A nanobody on the strand-and-loop face of a DUF3019 domain

The target is a DUF3019 domain-containing protein from an unclassified Pseudoalteromonas. The surface covered by the binder, a nanobody, has a center of strand residues, Thr106, Tyr108, Lys110 and Glu120. Around it lie loops carrying Gln53 and Gly54, the polar run Ser78 to Ser81, Glu103, Lys115, Ile117, and Asn131 and Asn132. It is a mixed surface: an aromatic ring and a greasy isoleucine sit among charges and small polar groups.

Every structure and every outcome here is computed, taken from a model's view of the interface and not from an experiment; whether any of these designs really binds is unknown. Residues are numbered sequentially along each chain, not by an antibody scheme.

Target: MTKIMKIKKINNKNIITSLIAMVILFSTKLYAEPNEAILTLEVDPEQCVSIVQGDDCYVDVKISWLSKKSHDYCLFTSQQSKPLQCWNNLAQGQLTKEFVSNENITFYLKRNPSKKIVAEEVLEMAWVYKNNGRSHASWRMF

Starting nanobody: EVQLVESGGGVVQPGGSLRLSCVASRITVEDNNMAWYRQTPGNQRDWLATILSDGHILYADSVKGRFTVSRDNAKNTVYLQMNSLRPEDTALYYCRDKDNGYWGQGTLVTVSS

Modelled complex:
């Protein structure tokens, strides 16, 4: 069975009103109540939607992190082994960068000098049409 | 040029196991993000798992718990251990160097009773 991904055709008036309402309704706390978590890593948006599965998706992503203690931190992705950015002796940081990908990107934050991974989050790639034929599909809007 | 050579494919019964190997040359597997993909005829390659240069491993939900990635840095080799194989796991399996974008030629796995 071919999995179907569907984009509803949205007219301009309803799109603007619906998108604003959907953003307001889906605004959630930046933090779940932290039980044992010391660090928060956020990726905004959490999804990039392309028309056809396998096409490159272009998205500006804001990555933000917060910790209880200042340390040296570096941010990495699953796309390459080199870090995107490092911060020295800070308890928070952010980066906005355009990404181009046709597969999920995992972001992970390492604390130096230990190089321990202290947080990770995913930018999910989604599509409207599967590449093996037209089909209905589902995606999450965020 | 970078060369990735997969091996260990073959025919196996449902529920069986196989271990695939990817031997790299002209790159060091420890210094790169290395990944496994599979492809069925008429479809795109599906991502299965990535081993990051620091040793952290990411799995696709479809194979988590059944497939395990490892590497041997002394042999410059990445492995894919496949357990509890199903007929839908029948595919051509590829190793990829994600940092440089190189692909191996693939090794065929057939799961058939």
């Amino acid at each position: 069975m071919t999995k179907i991904m569907k984009i509803k055709k949205i007219n301009n008036k309803n799109i603007i009103t619906s998108l604003i309402a959907m953003v307001i309704l889906f605004s959630t706390k930046l933090y779940a109540e932290p039980n044992e978590a010391i660090l928060t890593l956020e990726v905004d948006p959490e999804q990039c939607v392309s028309i056809v599965q396998g096409d490159d998706c272009y998205v500006d992503v804001k990555i933000s992190w917060l910790s209880k203690k200042s340390h040296d931190y570096c941010l990495f992705t699953s796309q390459q082994s080199k870090p995107l950015q490092c911060w020295n002796n800070l308890a928070q940081g952010q980066l906005t960068k355009e990404f181009v990908s046709n597969e999920n990107i995992t972001f992970y934050l390492k604390r130096n000098p230990s190089k321990k991974i202290v947080a990770e989050e995913v930018l999910e790639m989604a599509w409207v049409y599967k590449n093996n034929g037209r089909s209905h599909a589902s995606w999450r809007m965020f | 040029e970078v060369q990735l050579v997969e091996s260990g494919g073959g025919v196996v019964q449902p529920g069986g196991s196989l271990r695939l190997s990817c031997v790299a040359s002209r790159i060091t597997v420890e210094d790169n993000n290395m990944a496994w993909y599979r492809q069925t005829p008429g479809n795109q390659r599906d991502w299965l798992a990535t081993i990051l240069s620091d040793g952290h491993i990411l799995y696709a939900d479809s194979v988590k718990g059944r497939f395990t990635v490892s590497r041997d840095n002394a042999k410059n080799t990445v492995y894919l251990q496949m357990n509890s194989l199903r007929p839908e796991d029948t595919a051509l399996y590829y190793c990829r160097d994600k940092d440089n974008g190189y692909w191996g030629q693939g090794t065929l796995v057939t799961v058939s009773s």

In the starting design, the first binding loop (CDR1) places Asp31 and Asn33 against the target's Ser78 to Ser81 run. The second (CDR2) lays Leu52, Asp54, His56 and Leu58 across the strands and Ile117. The third (CDR3) brings Arg96 and Lys98 to the target's Glu103, and Asp99 to Ser81. Framework residues Tyr37 and Gln44 add hydrogen bonds to Glu103 and to the backbone of Gln53. This design is the first reference.

Step 1 combines two CDR2 mutations, Leu52 to Phe and Leu58 to Ser. The pair is predicted to bind far worse, so the reference stays. In the reference, Leu52 lies against the target's Ser78 and Tyr108, and Leu58 against Thr106. The model finds no placement it trusts for the variant, so no new contacts can be read. One plausible reason is that serine gives up greasy surface at 58, but the two mutations are not separated.

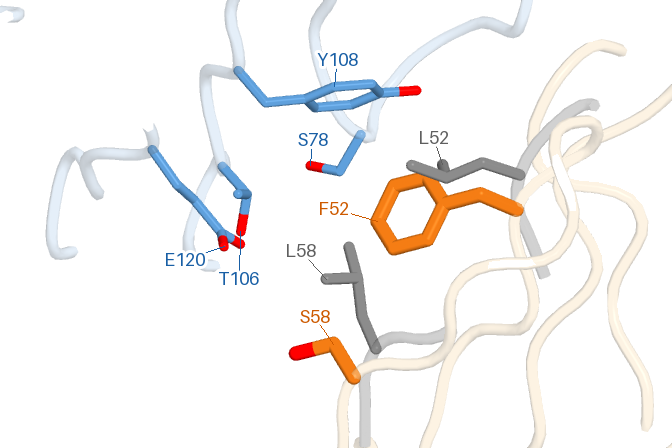
Leu52 to Phe and Leu58 to Ser, with the old side chains in gray, the new ones in orange, and the target's Ser78, Thr106, Tyr108 and Glu120 in blue. In every panel, a dashed line is a polar contact in that particular model; the text follows the consensus of the predictions, so the two can differ.

Step 2 mutates Asn32 to His in CDR1 and Asp54 to Trp in CDR2. By the model, the result is more likely to bind, and it becomes the new reference. Asp54 had a salt bridge with the target's Lys110; Trp54 gives that up and lies against Tyr108, Lys110 and Ile117. His32 only grazes Ser81, where Asn32 had no steady contact, and the binder's His56 now also meets Tyr108. The broad aromatic surface of tryptophan probably suits this patch, though the step does not isolate it from His32.

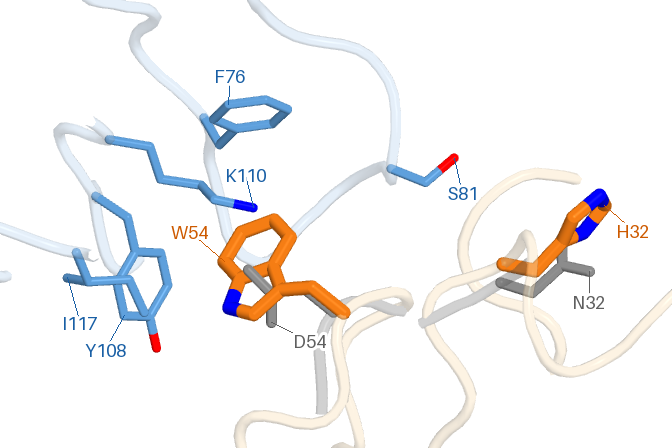
Asn32 to His and Asp54 to Trp, with the target's Phe76, Ser81, Tyr108, Lys110 and Ile117.

Step 3 makes three mutations: Asp31 to Phe, Leu52 to Asp and Leu58 to Ile. Predicted affinity falls sharply, and the reference is kept. There, the backbone of Asp31 hydrogen-bonds Ser81, while Leu52 and Leu58 both rest on Tyr108. The variant has no reliable modelled position. A charge at 52, in place of a greasy contact, may be part of the trouble, but any of the three could contribute.

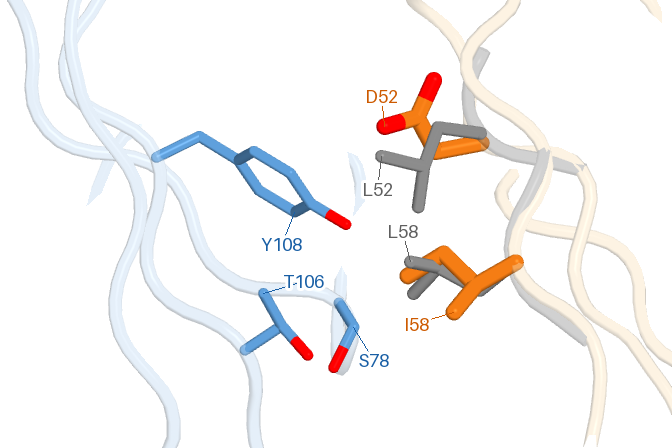
Leu52 to Asp and Leu58 to Ile, laid onto the earlier design's pose, with the target's Ser78, Thr106 and Tyr108.

Step 4 pairs Leu58 to Tyr with Lys98 to His in CDR3. This variant is far less likely to bind, by the model, and is set aside. Lys98 forms a salt bridge with the target's Glu103, and histidine, often uncharged at neutral pH, may be a weaker partner. Tyrosine at 58 is also much bulkier than leucine. With the pose uncertain, the two effects cannot be told apart.

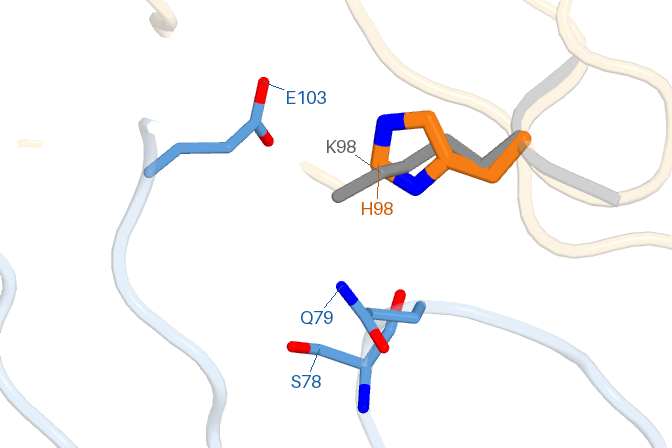
Lys98 to His, laid onto the earlier design's pose, with the target's Ser78, Gln79 and Glu103.

Step 5 tests a single mutation, Leu58 to Trp. It is expected to reduce affinity greatly, and the reference does not change. Leu58 sits against Tyr108, and the model cannot place the tryptophan variant with confidence. The likeliest inference is one of size: in this design, the space beside Tyr108 may not accept so large a side chain.

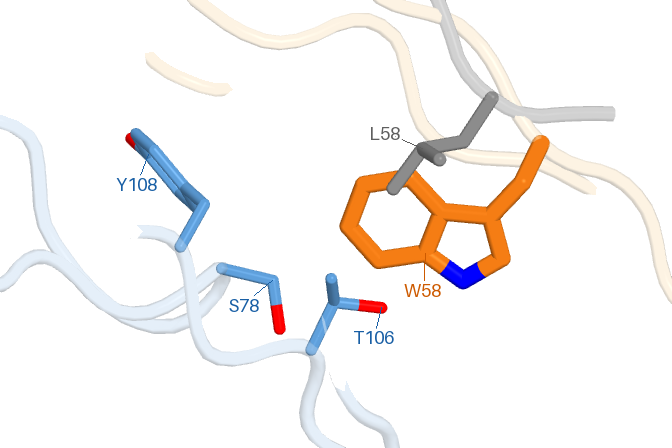
Leu58 to Trp, with the target's Ser78, Thr106 and Tyr108.

Step 6 is another single mutation, Leu52 to Ile. The model predicts much worse binding, and leucine remains in the reference. Isoleucine is as greasy as leucine and differs only in shape, yet the modelled pose is lost. The contacts of Leu52 with Ser78 and Tyr108 do not explain so large a drop.

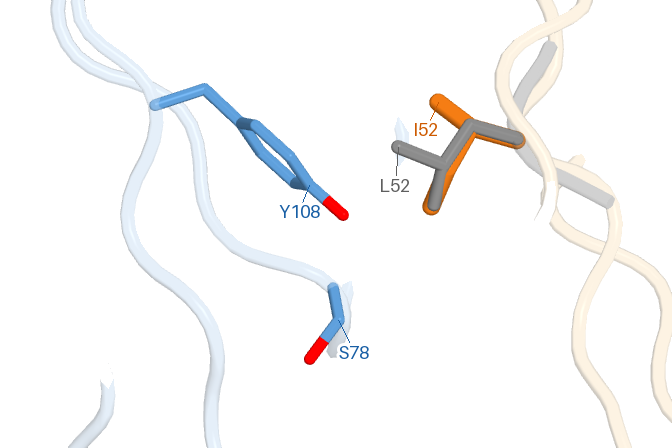
Leu52 to Ile, with the target's Ser78 and Tyr108.

Step 7 mutates His32 to Leu and Ser53 to Asn. Binding is predicted to be far worse, and neither mutation is carried forward. Both original residues make only slight contact with the target's Ser81, so little contact was at stake. Placing greasy leucine near a polar serine may not help, but the known contacts do not account for the size of the loss.

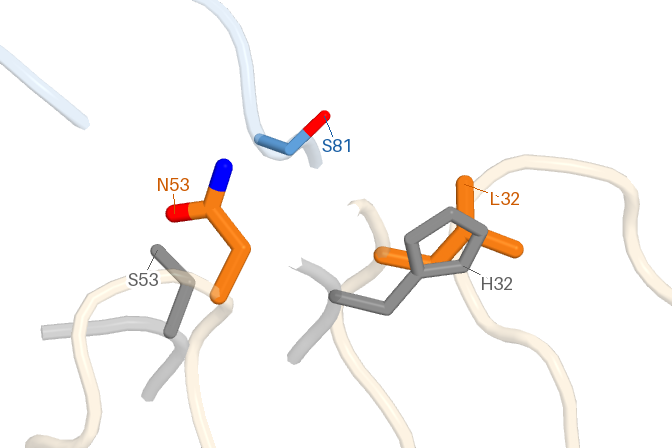
His32 to Leu and Ser53 to Asn, with the target's Ser81.

Step 8 joins His32 to Tyr with Asp99 to Thr. The variant is predicted to bind worse, and the reference holds. Asp99 lies against Gln80 and Ser81 and hydrogen-bonds Ser81, both its side chain and its backbone. In the variant the binder takes up a different pose, with Thr99 against Ala37 and Tyr32 just reaching that same residue. Losing the charged, hydrogen-bonding aspartate may loosen the hold on Ser81, though His32 changes too.

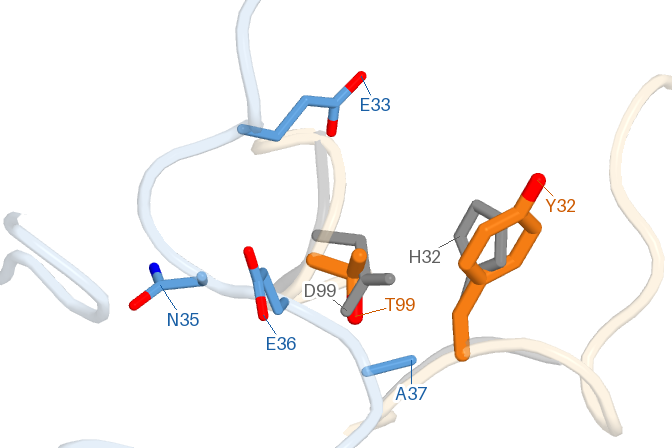
His32 to Tyr and Asp99 to Thr, with the old binder laid onto the new pose and the target's Glu33, Asn35, Glu36 and Ala37.

Step 9 changes Asp31 to Arg and Asp99 to Glu. By the model, binding becomes far less likely, so the reference is unchanged. Glutamate keeps the negative charge of Asp99 but is longer, which may spoil a close fit at Ser81. Arginine reverses the charge at 31. No trustworthy pose remains to show which matters more.

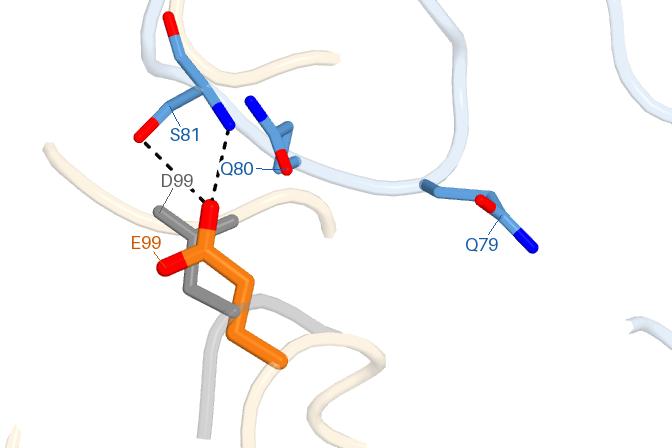
Asp99 to Glu, with the target's Gln79, Gln80 and Ser81.

Step 10 mutates Leu52 to Val alone. Predicted binding is about the same, and the reference is retained. The similarity is deceptive, because the binder moves: Val52 lies against Thr40 and Leu66 instead of Ser78 and Tyr108. The result therefore says little about how valine would serve in the original position.

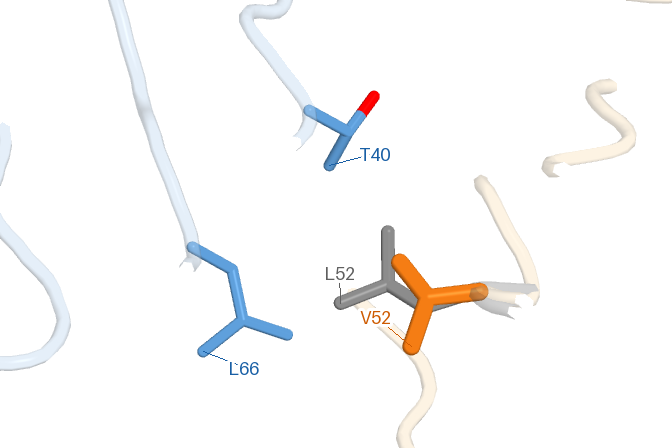
Leu52 to Val, with the old binder laid onto the new pose and the target's Thr40 and Leu66.

Step 11 introduces Ser53 to Tyr and Leu58 to Glu. The pair is expected to weaken binding severely, and it goes no further. Leu58 offers a greasy face to Tyr108, where a charged glutamate is probably a poor substitute. Ser53 merely brushes Ser81, and a bulky tyrosine may crowd it. The model offers no dependable pose to divide the blame.

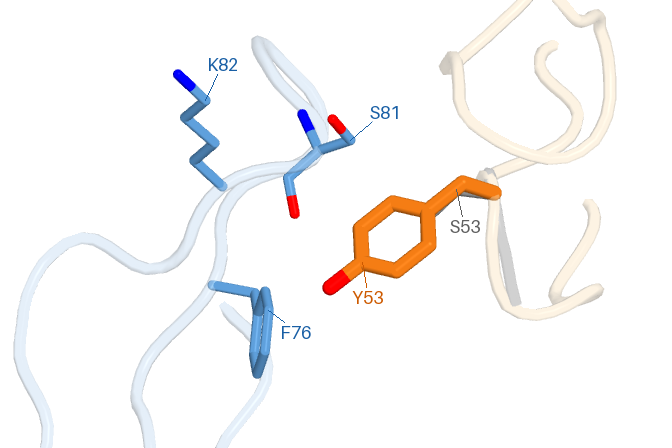
Ser53 to Tyr, laid onto the earlier design's pose, with the target's Phe76, Ser81 and Lys82.

Step 12 brings together Asn33 to Asp, Lys98 to Arg and Asp99 to Glu. Predicted binding is far worse, and all three are dropped. Asn33 hydrogen-bonds the backbone of Ser78 and Gln80 and lies against Gln80 and Ser81. Arginine preserves the positive charge facing Glu103, so charge loss at 98 cannot be the cause. A new charge at 33 or the longer acid at 99 may be, but the pose is unresolved.

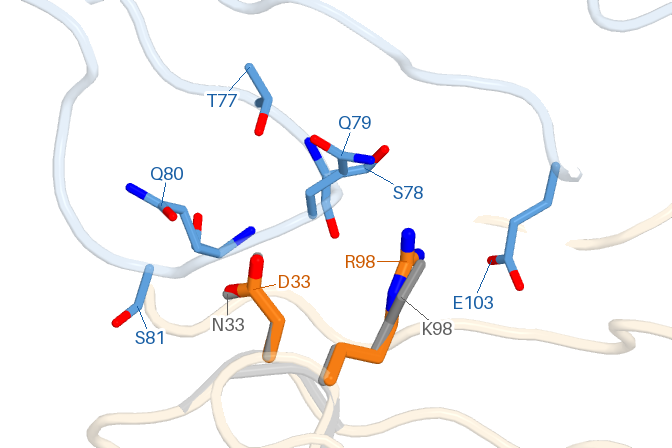
Asn33 to Asp and Lys98 to Arg, laid onto the earlier design's pose, with the target's Thr77, Ser78, Gln79, Gln80, Ser81 and Glu103.

Step 13 returns to position 58 with Leu58 to Phe alone. The model rates it far less likely to bind, and the reference keeps Leu58. Phenylalanine is greasy, so polarity is not the problem; its size, in the space beside Tyr108, is a reasonable suspect. Again the model has no settled pose.

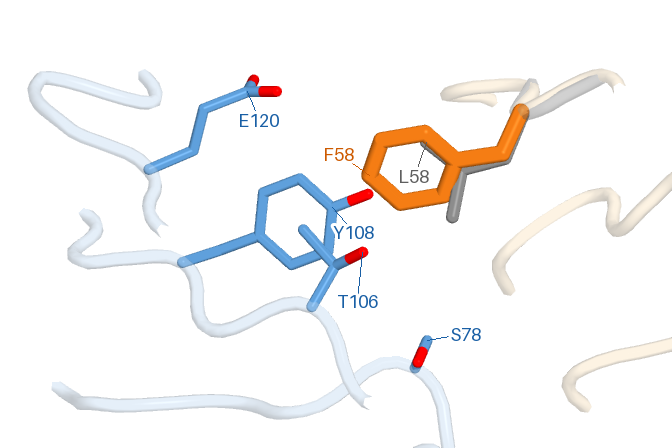
Leu58 to Phe, laid onto the earlier design's pose, with the target's Ser78, Thr106, Tyr108 and Glu120.

Step 14 mutates Asn33 to Val alone. This is expected to enhance affinity, and it becomes the new reference. Valine cannot make the hydrogen bonds of Asn33 to the backbone of Ser78 and Gln80, but it still lies against Gln80 and Ser81. A small greasy side chain may suit this covered spot better than a polar one that must shed water.

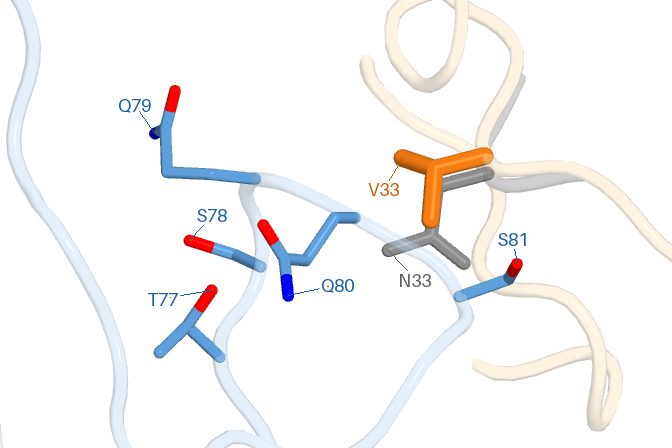
Asn33 to Val, with the target's Thr77, Ser78, Gln79, Gln80 and Ser81.

Step 15 changes Asp31 to Glu. Predicted binding is essentially level, and the reference keeps aspartate. The hydrogen bond to Ser81 comes from the residue's backbone, and it persists, which fits the small effect of lengthening the side chain.

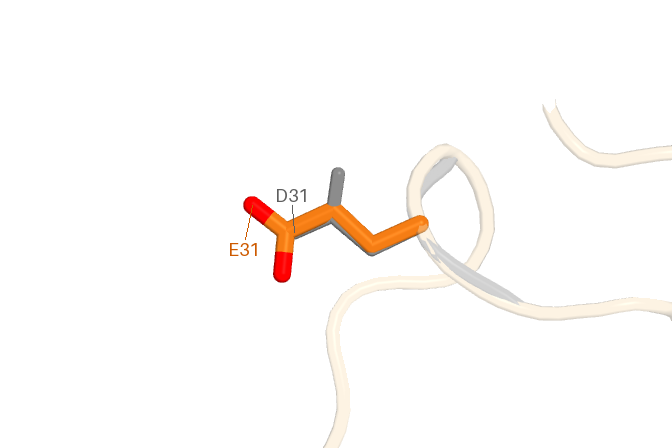
Asp31 to Glu, with the old binder laid onto the new pose and no target residue close enough to be drawn.

Step 16 makes three neighboring CDR2 mutations: Leu52 to Asn, Ser53 to Thr and Leu58 to Trp. Together they are predicted to bind better, and they enter the reference. The pose shifts. Asn52 hydrogen-bonds Tyr108, Thr53 lies against Ser81, and Trp58 covers Ser78, Tyr108 and Ile117 while hydrogen-bonding Glu120. Trp54 reaches Lys115, His56 moves from Tyr108 to Ile117, and Arg96 pairs with Glu103; the backbone bond from Asp31 is lost. Since Trp58 failed alone in step 5, the smaller Asn52 may make room for it, but that is only an inference, and the background also differs at 33.

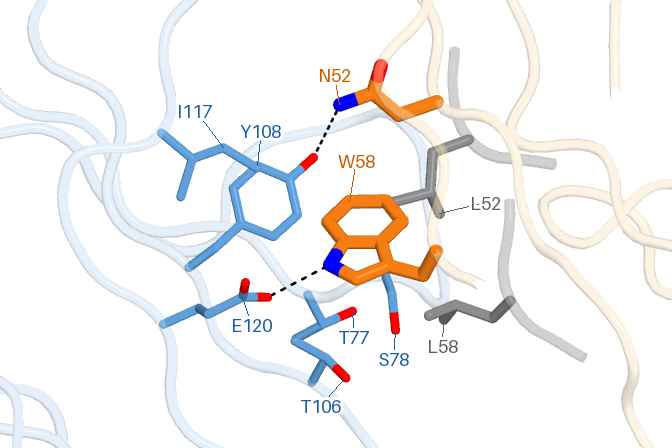
Leu52 to Asn and Leu58 to Trp, with the target's Thr77, Ser78, Thr106, Tyr108, Ile117 and Glu120.

Step 17 combines Thr53 to Gly, Lys98 to Ile and Asp99 to Glu. It is predicted to bind far worse, and the reference stands. Lys98 now hydrogen-bonds Gln79 as well as pairing with Glu103, and isoleucine can do neither with its side chain. Glycine also removes the side chain that met Ser81. The model cannot position the variant reliably, so the share of each mutation remains unknown.

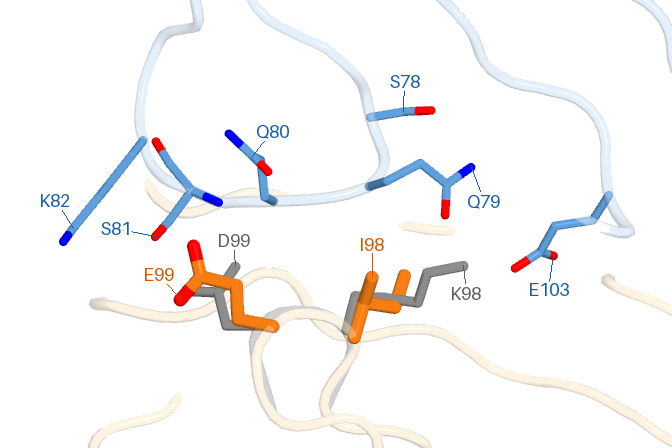
Lys98 to Ile and Asp99 to Glu, laid onto the earlier design's pose, with the target's Ser78, Gln79, Gln80, Ser81, Lys82 and Glu103.

The best design overall is the one from step 16, carrying His32, Val33, Asn52, Thr53, Trp54 and Trp58. It is predicted to bind far better than the starting design, and the model is confident of its interface.

Final nanobody: EVQLVESGGGVVQPGGSLRLSCVASRITVEDHVMAWYRQTPGNQRDWLATINTWGHIWYADSVKGRFTVSRDNAKNTVYLQMNSLRPEDTALYYCRDKDNGYWGQGTLVTVSS

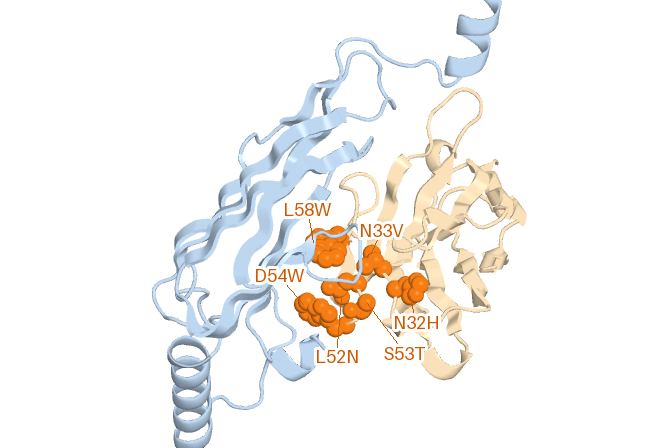
The whole final complex, target in pale blue and binder in pale orange, with the side chains that differ from the start as orange spheres.

What the predictions favor for this target is a CDR2 that covers the strands, held at its edges by polar and charged contacts. At 54, they favor a broad aromatic over an acid, lying across Tyr108 and the nearby lysines, though Trp54 arrived with His32. At 58, tryptophan is favored only alongside Asn52 and Thr53; every earlier replacement tried at 58, alone or in combination, fares far worse, whether small, greasy, aromatic or charged. Positions 52, 53 and 58 are therefore best changed together.

At 33, a small greasy residue is favored, the clearest lesson here because valine was tested alone. At 99, the predictions favor keeping aspartate against Ser81: threonine and the longer glutamate both appear only in losing combinations, so the case is suggestive. The same caution applies to Lys98, which faces Glu103 and Gln79; histidine, arginine and isoleucine all lose there, but never alone. Position 31 tolerates glutamate, while phenylalanine and arginine appear only in poor combinations. What to avoid, on this evidence, is altering the CDR3 contacts with Ser81 and Glu103, or enlarging residue 58 without adjusting its neighbors.